The surface this nanobody covers is a helical stretch of a DUF370 domain-containing protein from an unclassified Bacillus, together with the strands and loop beside it. It offers a mix of hydrophobic side chains, polar groups and exposed backbone.

The target's sequence: MYVHVGEDVLVQSNDIIAILDKGSVHDSPIMLEFFQIRNHEIINLSKGEYKSIIITKHQVYLSPLASNTLNKRTKYGSQQISFK

The starting nanobody: QVQLVESGGGSVQAGGSLRLSCAASGSSLSYKVVGWFRQAPGKEREGVAALNAARGTTYYADSVKGRFTVSLDNAKNTVYLQMNSLKPEDTALYYCAAGLPPRNLRHFPAGMGYWGQGTQVTVSA

Here is the predicted structure of the unmutated complex.
């Protein structure tokens, strides 16, 4: 099953480790340290300010979509995203 | 929520110096990457200098190496850009940004989450 995470990018739902709010990550020294040691490429899908951070097995995405929106897409199967 | 406010911009003759300041509120910069970016009219925004505050490592654009120095004052939660030997091509709107610290500073980070409004630097011939 695929989740649309912005800019027509699809991610397999089983590759998603976490969907985090931008503010929550930036307010957390522990989470910032995680990015300090992580050897993954960060892919910015936002043309402006991003709202969420999507950690996958392979890459980190910065999405213009709110974390709540992305959580609903993964929680409810996100059927419309699978065909887009 | 992090807010960034730049100051110290202005007009200067070529060969002169300016020091830009970026005061942060709402969160400590000591756990982030902080950086300076600039945009000249009609050009794309480009990275100038970055500091991984937790590691104390820096990265500079080739066009500014040896002339610009980025530093952090943790007590004031303020990042600085010392700009020496200024050239007319350094004329731009300079932005401060803070973001997700990368493991290595090999290029300017994509994880900038907060941006200032910018401060103008104008260098006349």
């Amino acid at each position: 099953m695929y989740v649309h995470v912005g800019e027509d990018v699809l991610v397999q739902s089983n590759d998603i480790i976490a969907i985090l709010d931008k503010g929550s990550v930036h307010d957390s020294p522990i989470m910032l340290e995680f990015f300090q040691i992580r050897n993954h490429e960060i892919i910015n899908l936002s043309k402006g300010e991003y709202k969420s951070i999507i950690i996958t097995k392979h890459q980190v995405y910065l999405s213009p979509l709110a974390s709540n929106t992305l959580n609903k897409r993964t929680k409810y199967g996100s059927q419309q995203i699978s065909f887009k | 929520q992090v807010q960034l406010v730049e100051s110290g911009g202005g007009s200067v003759q070529a060969g002169g110096s300016l020091r830009l300041s970026c005061a942060a509120s709402g969160s400590s910069l000591s756990y982030k990457v902080v950086g300076w970016f600039r945009q000249a009219p009609g050009k794309e925004r480009e990275g100038v200098a970055a500091l991984n505050a937790a590691r104390g490592t820096t990265y500079y654009a080739d066009s500014v190496k040896g002339r610009f120095t980025v530093s952090l004052d943790n007590a004031k939660n303020t990042v600085y850009l010392q700009m020496n030997s200024l050239k007319p091509e350094d004329t731009a709107l300079y932005y401060c940004a803070a973001g997700l610290p990368p493991r290595n500073l090999r290029h300017f980070p994509a994880g900038m989450g907060y941006w200032g409004q910018g401060t103008q630097v104008t260098v006349s011939a």

Every structure here, and every gain, loss or lack of change, is a computational estimate rather than a measurement. Residues are numbered sequentially along each chain, not by an antibody scheme. Each step mutates the binder that leads so far, called the incumbent, and is judged against it.

What does Tyr114Asn do in the binder's CDR3, where the tyrosine lies against the target's Lys22 and His26? It is predicted to be damaging. The variant cannot be placed reliably on the target, perhaps because a small amide cannot replace a broad ring against a lysine's carbon chain and a histidine's face.

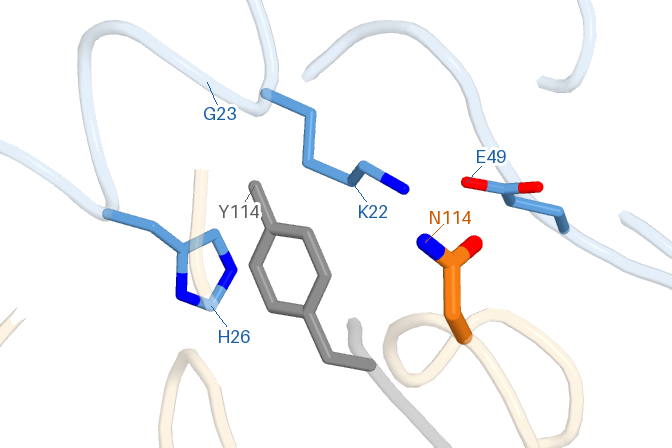
Tyr114Asn near Lys22 and His26, with the old side chain gray, the new one orange and target residues blue. Each close-up shows one of several predicted models, with close polar atoms joined by dashes; the text follows the consensus of the predictions, so the two can differ.

Tyr31, in CDR1, rests on the target's Pro29 and Leu32, so what follows from Tyr31Phe? Affinity is expected to fall, and the binding mode becomes uncertain. Only a hydroxyl is removed, and the old contacts do not explain why that matters.

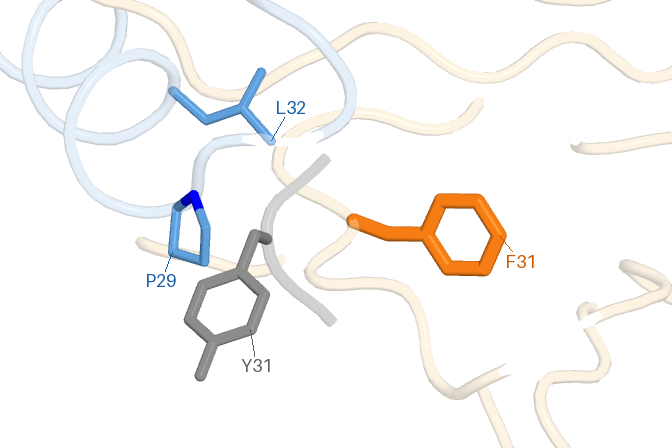
Tyr31Phe beside the target's Pro29 and Leu32.

How does Met112Arg fare, at a CDR3 position that only grazes the target's Tyr50? The mutation is predicted to be damaging, leaving no dependable model of the complex. A bulky, charged group may be hard to accommodate even where the old contact is light.

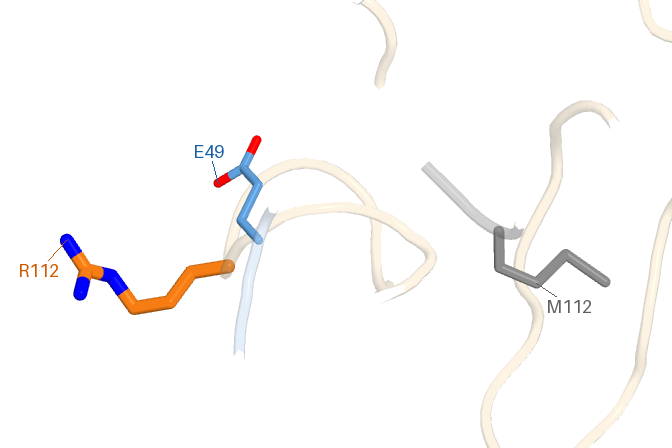
Met112Arg with the target's Glu49.

What if Lys32Tyr and Pro101Ala come together, when CDR1's lysine hydrogen-bonds to the backbone of the target's His26 and CDR3's proline meets its Leu32 and Gln36? The pair is predicted to be tolerated, with no clear gain, so the incumbent stays. Tyr32 settles on the target's Leu32, Ala101 skims Ile42, and the binder's Leu100 reaches Leu62. Meanwhile Tyr31 leaves Pro29 and CDR2's Asn52 loses its hydrogen bond to Gln36, so gains and losses may cancel.

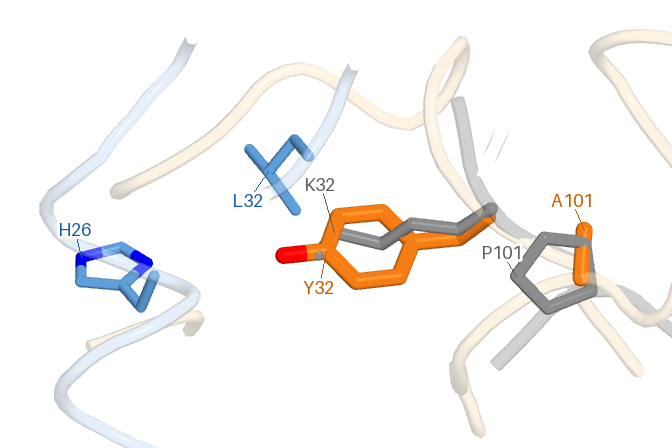
Lys32Tyr and Pro101Ala, with the target's His26 and Leu32.

In CDR3, Arg103 leans on the target's Ile37 and Arg38, and Tyr114 on Lys22 and His26; what comes of Arg103Thr with Tyr114Glu? Together they are expected to reduce affinity, and no trustworthy pose emerges. Losing the ring at 114 again is a plausible cause, though the two effects cannot be separated.

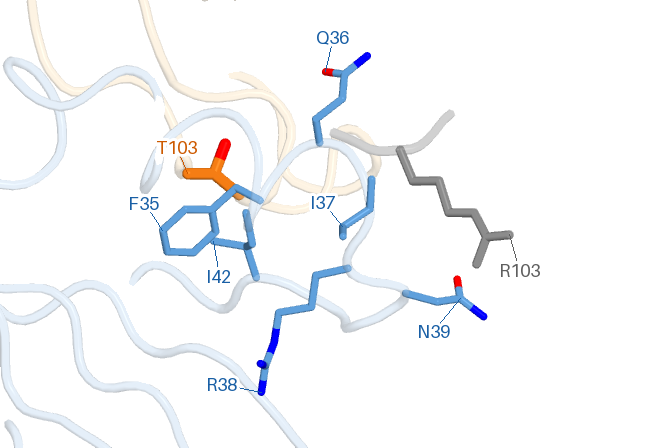
Arg103Thr near the target's Ile37 and Arg38.

And Arg103Leu, at that same contact with Ile37 and Arg38, paired with Gly111Ser, where CDR3 brushes the target's Tyr50 and Leu62? This combination is predicted to be damaging, with the binder's position unresolved. Leucine lacks arginine's reach and serine restricts a flexible backbone; either could be responsible.

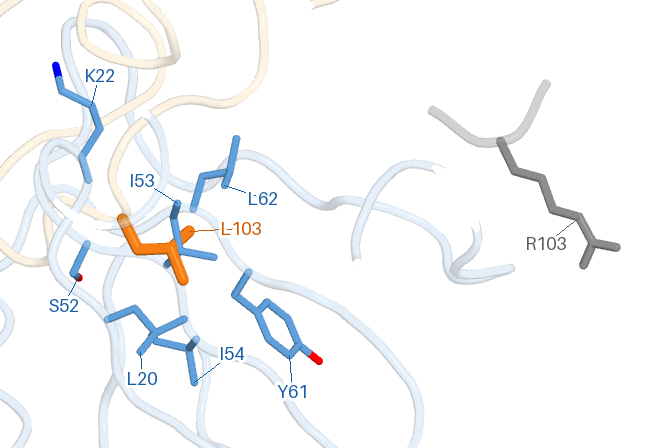
Arg103Leu, with target residues including Leu20, Lys22, Ile53 and Leu62.

What happens when Tyr31Phe, over the target's Pro29 and Leu32, joins Leu100Pro, whose CDR3 leucine nestles against His26, Phe35 and Ile53? Lower affinity is expected, and the model finds no convincing arrangement. Proline could bend the loop and withdraw hydrophobic surface, but Tyr31Phe is already unfavorable alone.

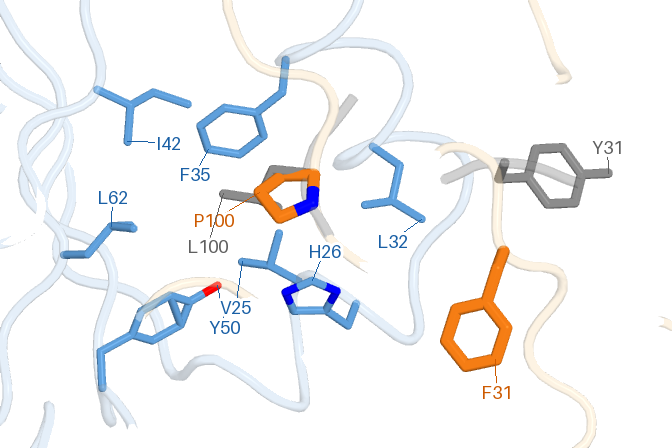
Leu100Pro and Tyr31Phe, with the target's His26, Leu32 and Phe35.

How do Tyr31Asp and Leu100Ser perform at those same two contact patches? They are predicted to be damaging, again without a reliable pose. Small polar side chains probably make poor partners for the target's nonpolar Pro29, Leu32, Phe35 and Ile53.

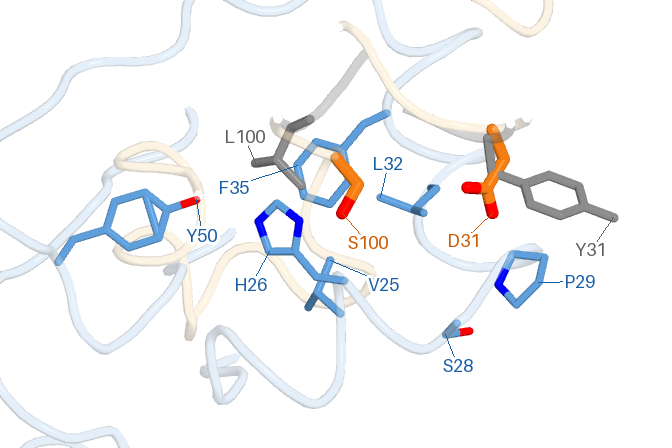
Leu100Ser and Tyr31Asp, with the target's Pro29, Leu32 and Phe35.

CDR2's Arg55 lies along the target's Gln36, so where does Arg55Thr lead? The substitution is expected to reduce affinity. The complex becomes poorly defined, possibly because threonine is too short to keep the contact.

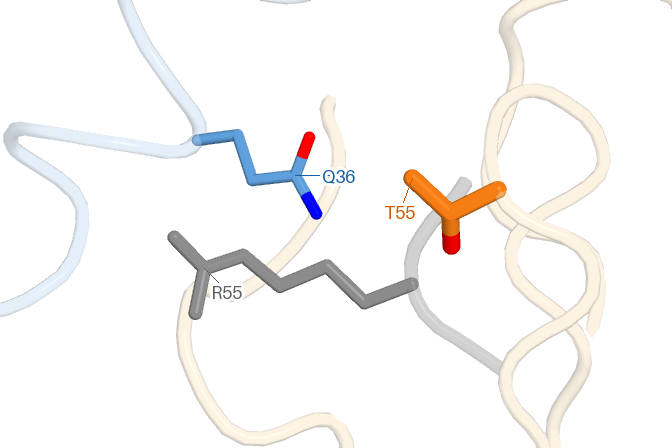
Arg55Thr next to the target's Gln36.

What about Pro102Ala, at a CDR3 position in only glancing contact with the target's Phe35 and Gln36? It is predicted to be advantageous, and the variant becomes the incumbent. The pose shifts: Ala102 sits on the target's Ile42, Leu100 gains Val25, and Tyr31 exchanges Pro29 for Glu33 and Gln36. The hydrogen bonds from the binder's Lys32 to His26 and from Asn52 to Gln36 disappear. Removing proline's rigid ring may let the loop settle into a better fit, worth more than those bonds.

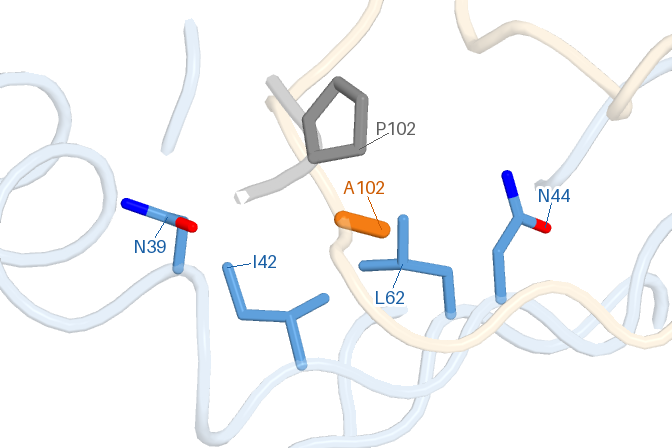
Pro102Ala, with the target's Asn39, Ile42, Asn44 and Leu62.

Leu100 now touches the target's Val25, His26, Phe35, Ile53 and Leu62 and makes a backbone hydrogen bond with Tyr50, while CDR3's His107 hydrogen-bonds to Glu7 and lies against Ser46 and Lys47. What do Leu100Phe and His107Tyr do here? They are predicted to be severely damaging, and no credible pose remains. Both enlarge well-surrounded side chains, so crowding at either site is a reasonable guess.

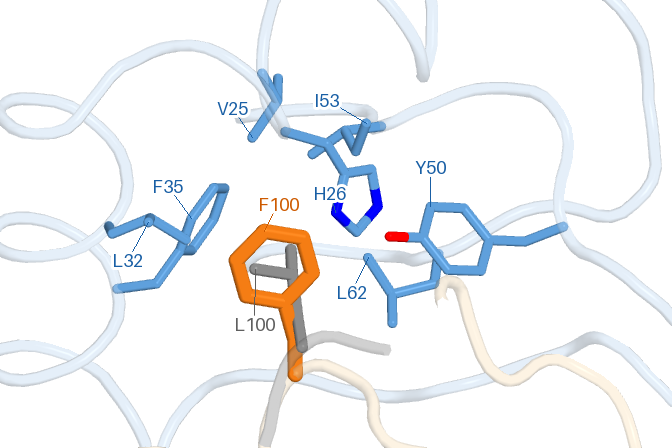
Leu100Phe among the target's Val25, His26, Phe35, Ile53 and Leu62.

CDR2's Ala54 rests on the target's Gln36, and CDR3's Gly99 lightly meets His26 and Tyr50; how do Ala54His and Gly99Thr turn out? A large drop in affinity is expected, with the docking left uncertain. A branched residue in place of glycine might disturb neighboring Leu100, although the histidine could also contribute.

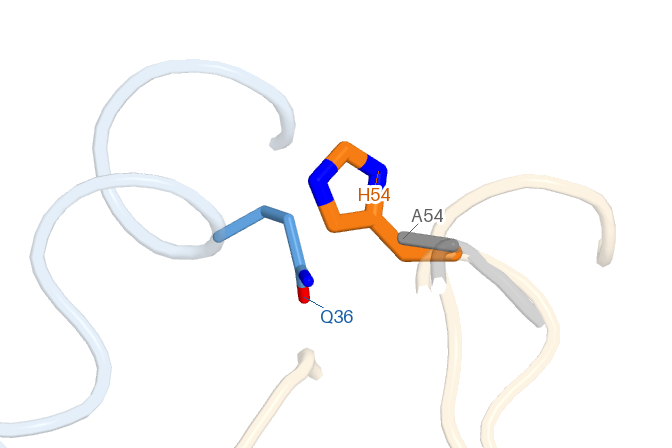
Ala54His beside the target's Gln36.

What results from Ser27Phe and Pro101Met, given that the CDR1 serine hydrogen-bonds to the backbone of the target's His26 and the proline contacts Gln36 and Asn39? The prediction is that they are highly damaging, and the variant has no well-supported placement. Phenylalanine has no hydroxyl to offer that backbone, and methionine may fit poorly, but neither is tested alone.

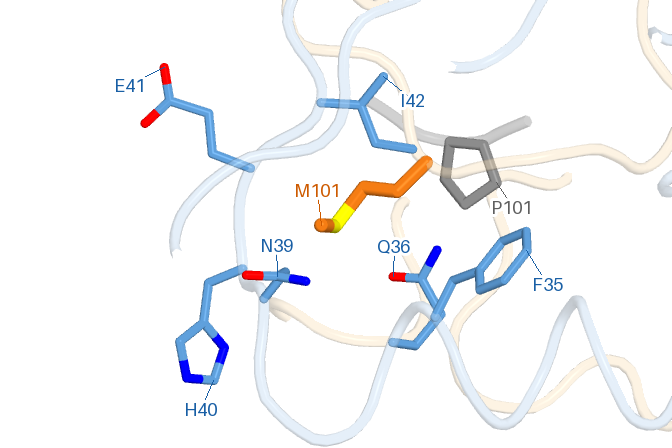
Pro101Met, with the target's Phe35, Gln36, Asn39 and Ile42.

What does Ala110Val change, where CDR3 passes lightly over the target's Asn44, Ser46 and Lys47? It is expected to reduce affinity. Valine's contacts are just as faint, and although the binder's Leu105 gains the target's Ile43, Arg103 loses its contact with His40 and a backbone-to-backbone hydrogen bond with Asn39. The extra bulk seems to displace other parts of the loop.

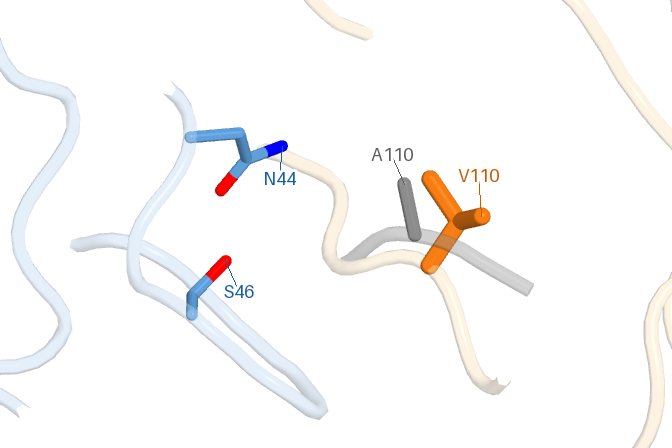
Ala110Val near the target's Asn44 and Ser46.

With Asn52 now just skirting the target's Gln36 and Ala54 lying against it, what is the effect of Asn52Leu plus Ala54Arg in CDR2? The two are predicted to be tolerated, without displacing the incumbent. Leu52 finds no lasting partner, Arg54 keeps the Gln36 contact, and the binder's Arg103 picks up Ile43. Position 54 apparently has room for a long side chain.

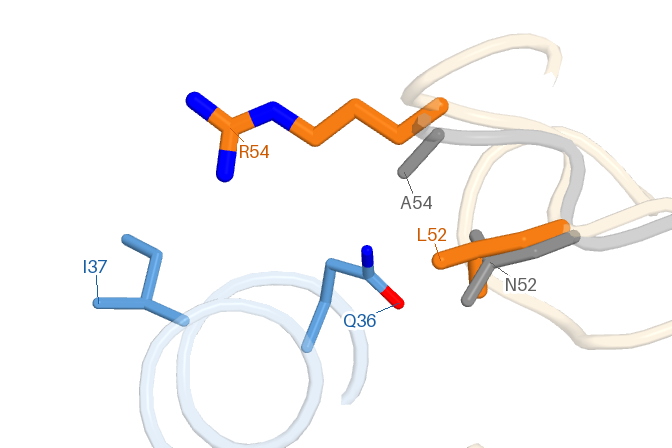
Ala54Arg and Asn52Leu, with the target's Gln36 and Ile37.

How do Ser27Ala and Leu100Ile compare with the serine bonded to the target's His26 backbone and the leucine in the Val25, Phe35, Ile53 and Leu62 cluster? Affinity is expected to fall sharply, and the pose can no longer be trusted. Alanine drops the hydroxyl and isoleucine branches closer to the backbone, so a lost bond, a mismatched shape or both may be at work.

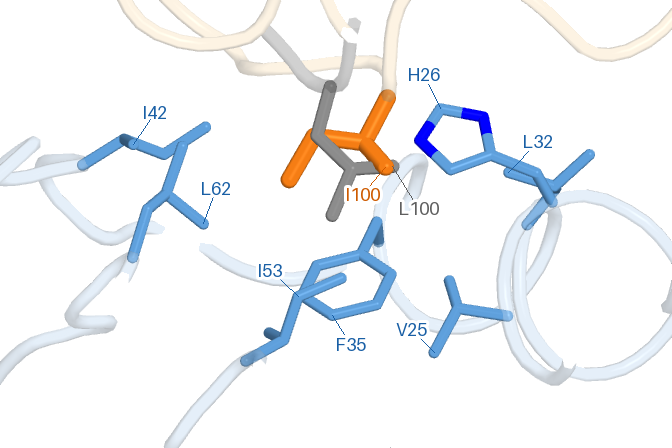
Leu100Ile among the target's Val25, Phe35, Ile53 and Leu62.

Lys32 in CDR1 now simply leans on the target's His26, so what does Lys32Arg bring? It is predicted to be damaging. Arginine hydrogen-bonds to both the backbone and side chain of His26 and touches the target's Leu32, but the binder's Ser27 loses its own bond to His26. The new bonds may come at the expense of a more useful one.

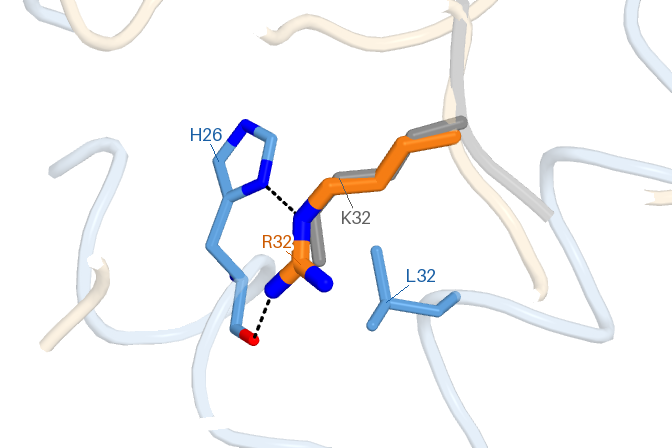
Lys32Arg with the target's His26 and Leu32.

What of Tyr31Met with Lys32Ile, replacing a tyrosine on the target's Leu32, Glu33 and Gln36 and the lysine on His26? This pair is expected to enhance affinity greatly, and it is carried forward as the incumbent. Met31 covers Pro29 and Leu32 and makes a backbone hydrogen bond with Gln36, while Ile32 also meets the target's Leu32. The binder's Asn52 regains its bond to Gln36, and Arg103 adds Ile43. Two aliphatic side chains probably suit this nonpolar patch, though neither can be credited alone.

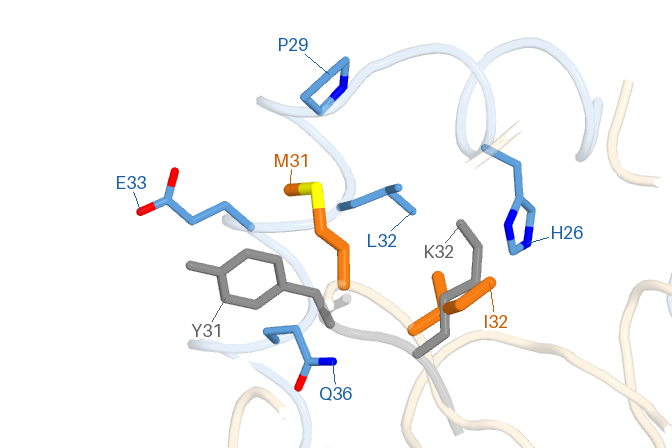
Tyr31Met and Lys32Ile, with the target's His26, Pro29, Leu32, Glu33 and Gln36.

Where Ala54 in CDR2 meets the target's Gln36, what does Ala54Ser do? The mutation is predicted to be tolerated, with about the same result, and the incumbent stands. Serine keeps the contact, and its hydroxyl appears to add little.

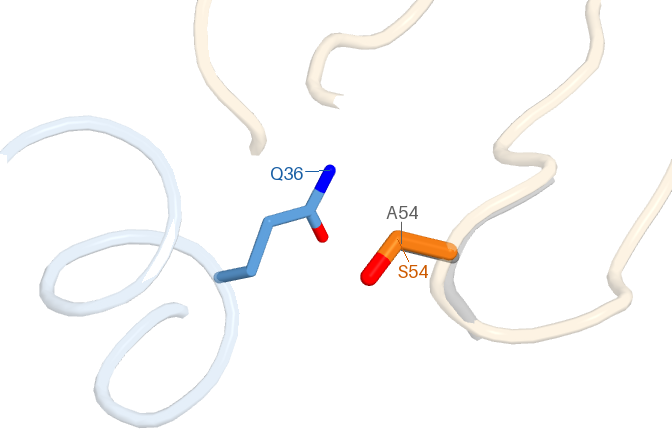
Ala54Ser beside the target's Gln36.

The best design overall carries Tyr31Met, Lys32Ile and Pro102Ala. It is predicted to be far better than the start, with moderate confidence in its modelled interface.

Its sequence: QVQLVESGGGSVQAGGSLRLSCAASGSSLSMIVVGWFRQAPGKEREGVAALNAARGTTYYADSVKGRFTVSLDNAKNTVYLQMNSLKPEDTALYYCAAGLPARNLRHFPAGMGYWGQGTQVTVSA

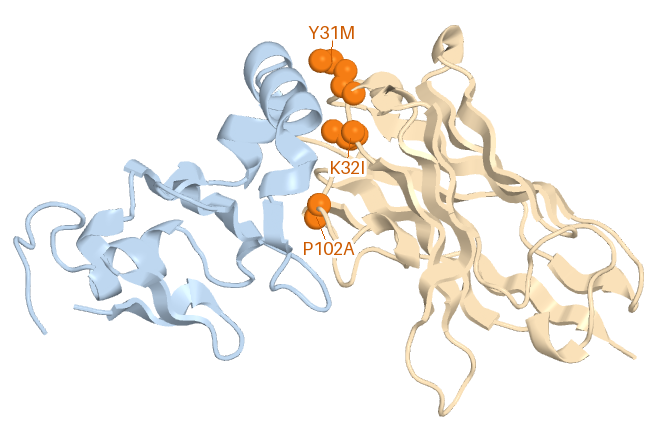
The final complex, with the target pale blue, the binder pale orange and the side chains that differ from the start as orange spheres.

The predictions favor a binder that covers two nonpolar patches. On the target's Pro29 and Leu32, they prefer methionine and isoleucine together at binder positions 31 and 32. Against Val25, Phe35, Ile53 and Leu62, they support keeping Leu100, although its replacements all come with a second mutation. Alanine is favored over proline at 102, facing the target's Ile42.

Around these patches, the models favor retaining Tyr114 on the target's Lys22 and His26, the long Arg55 in CDR2 and, on evidence from paired mutations, Ser27's hydroxyl at the His26 backbone and Arg103 by His40 and Ile43. Binder residues 111 to 113 contribute backbone hydrogen bonds to Lys22, Asn44, Ser46, Gly48 and Tyr50, and framework residues Arg45 and Trp115 bond to the backbone of Lys47 and Gly48. Position 54 allows some variety. The predictions argue against valine at 110, arginine at 32 or 112, phenylalanine at 31, and adding hydrogen bonds that displace existing ones.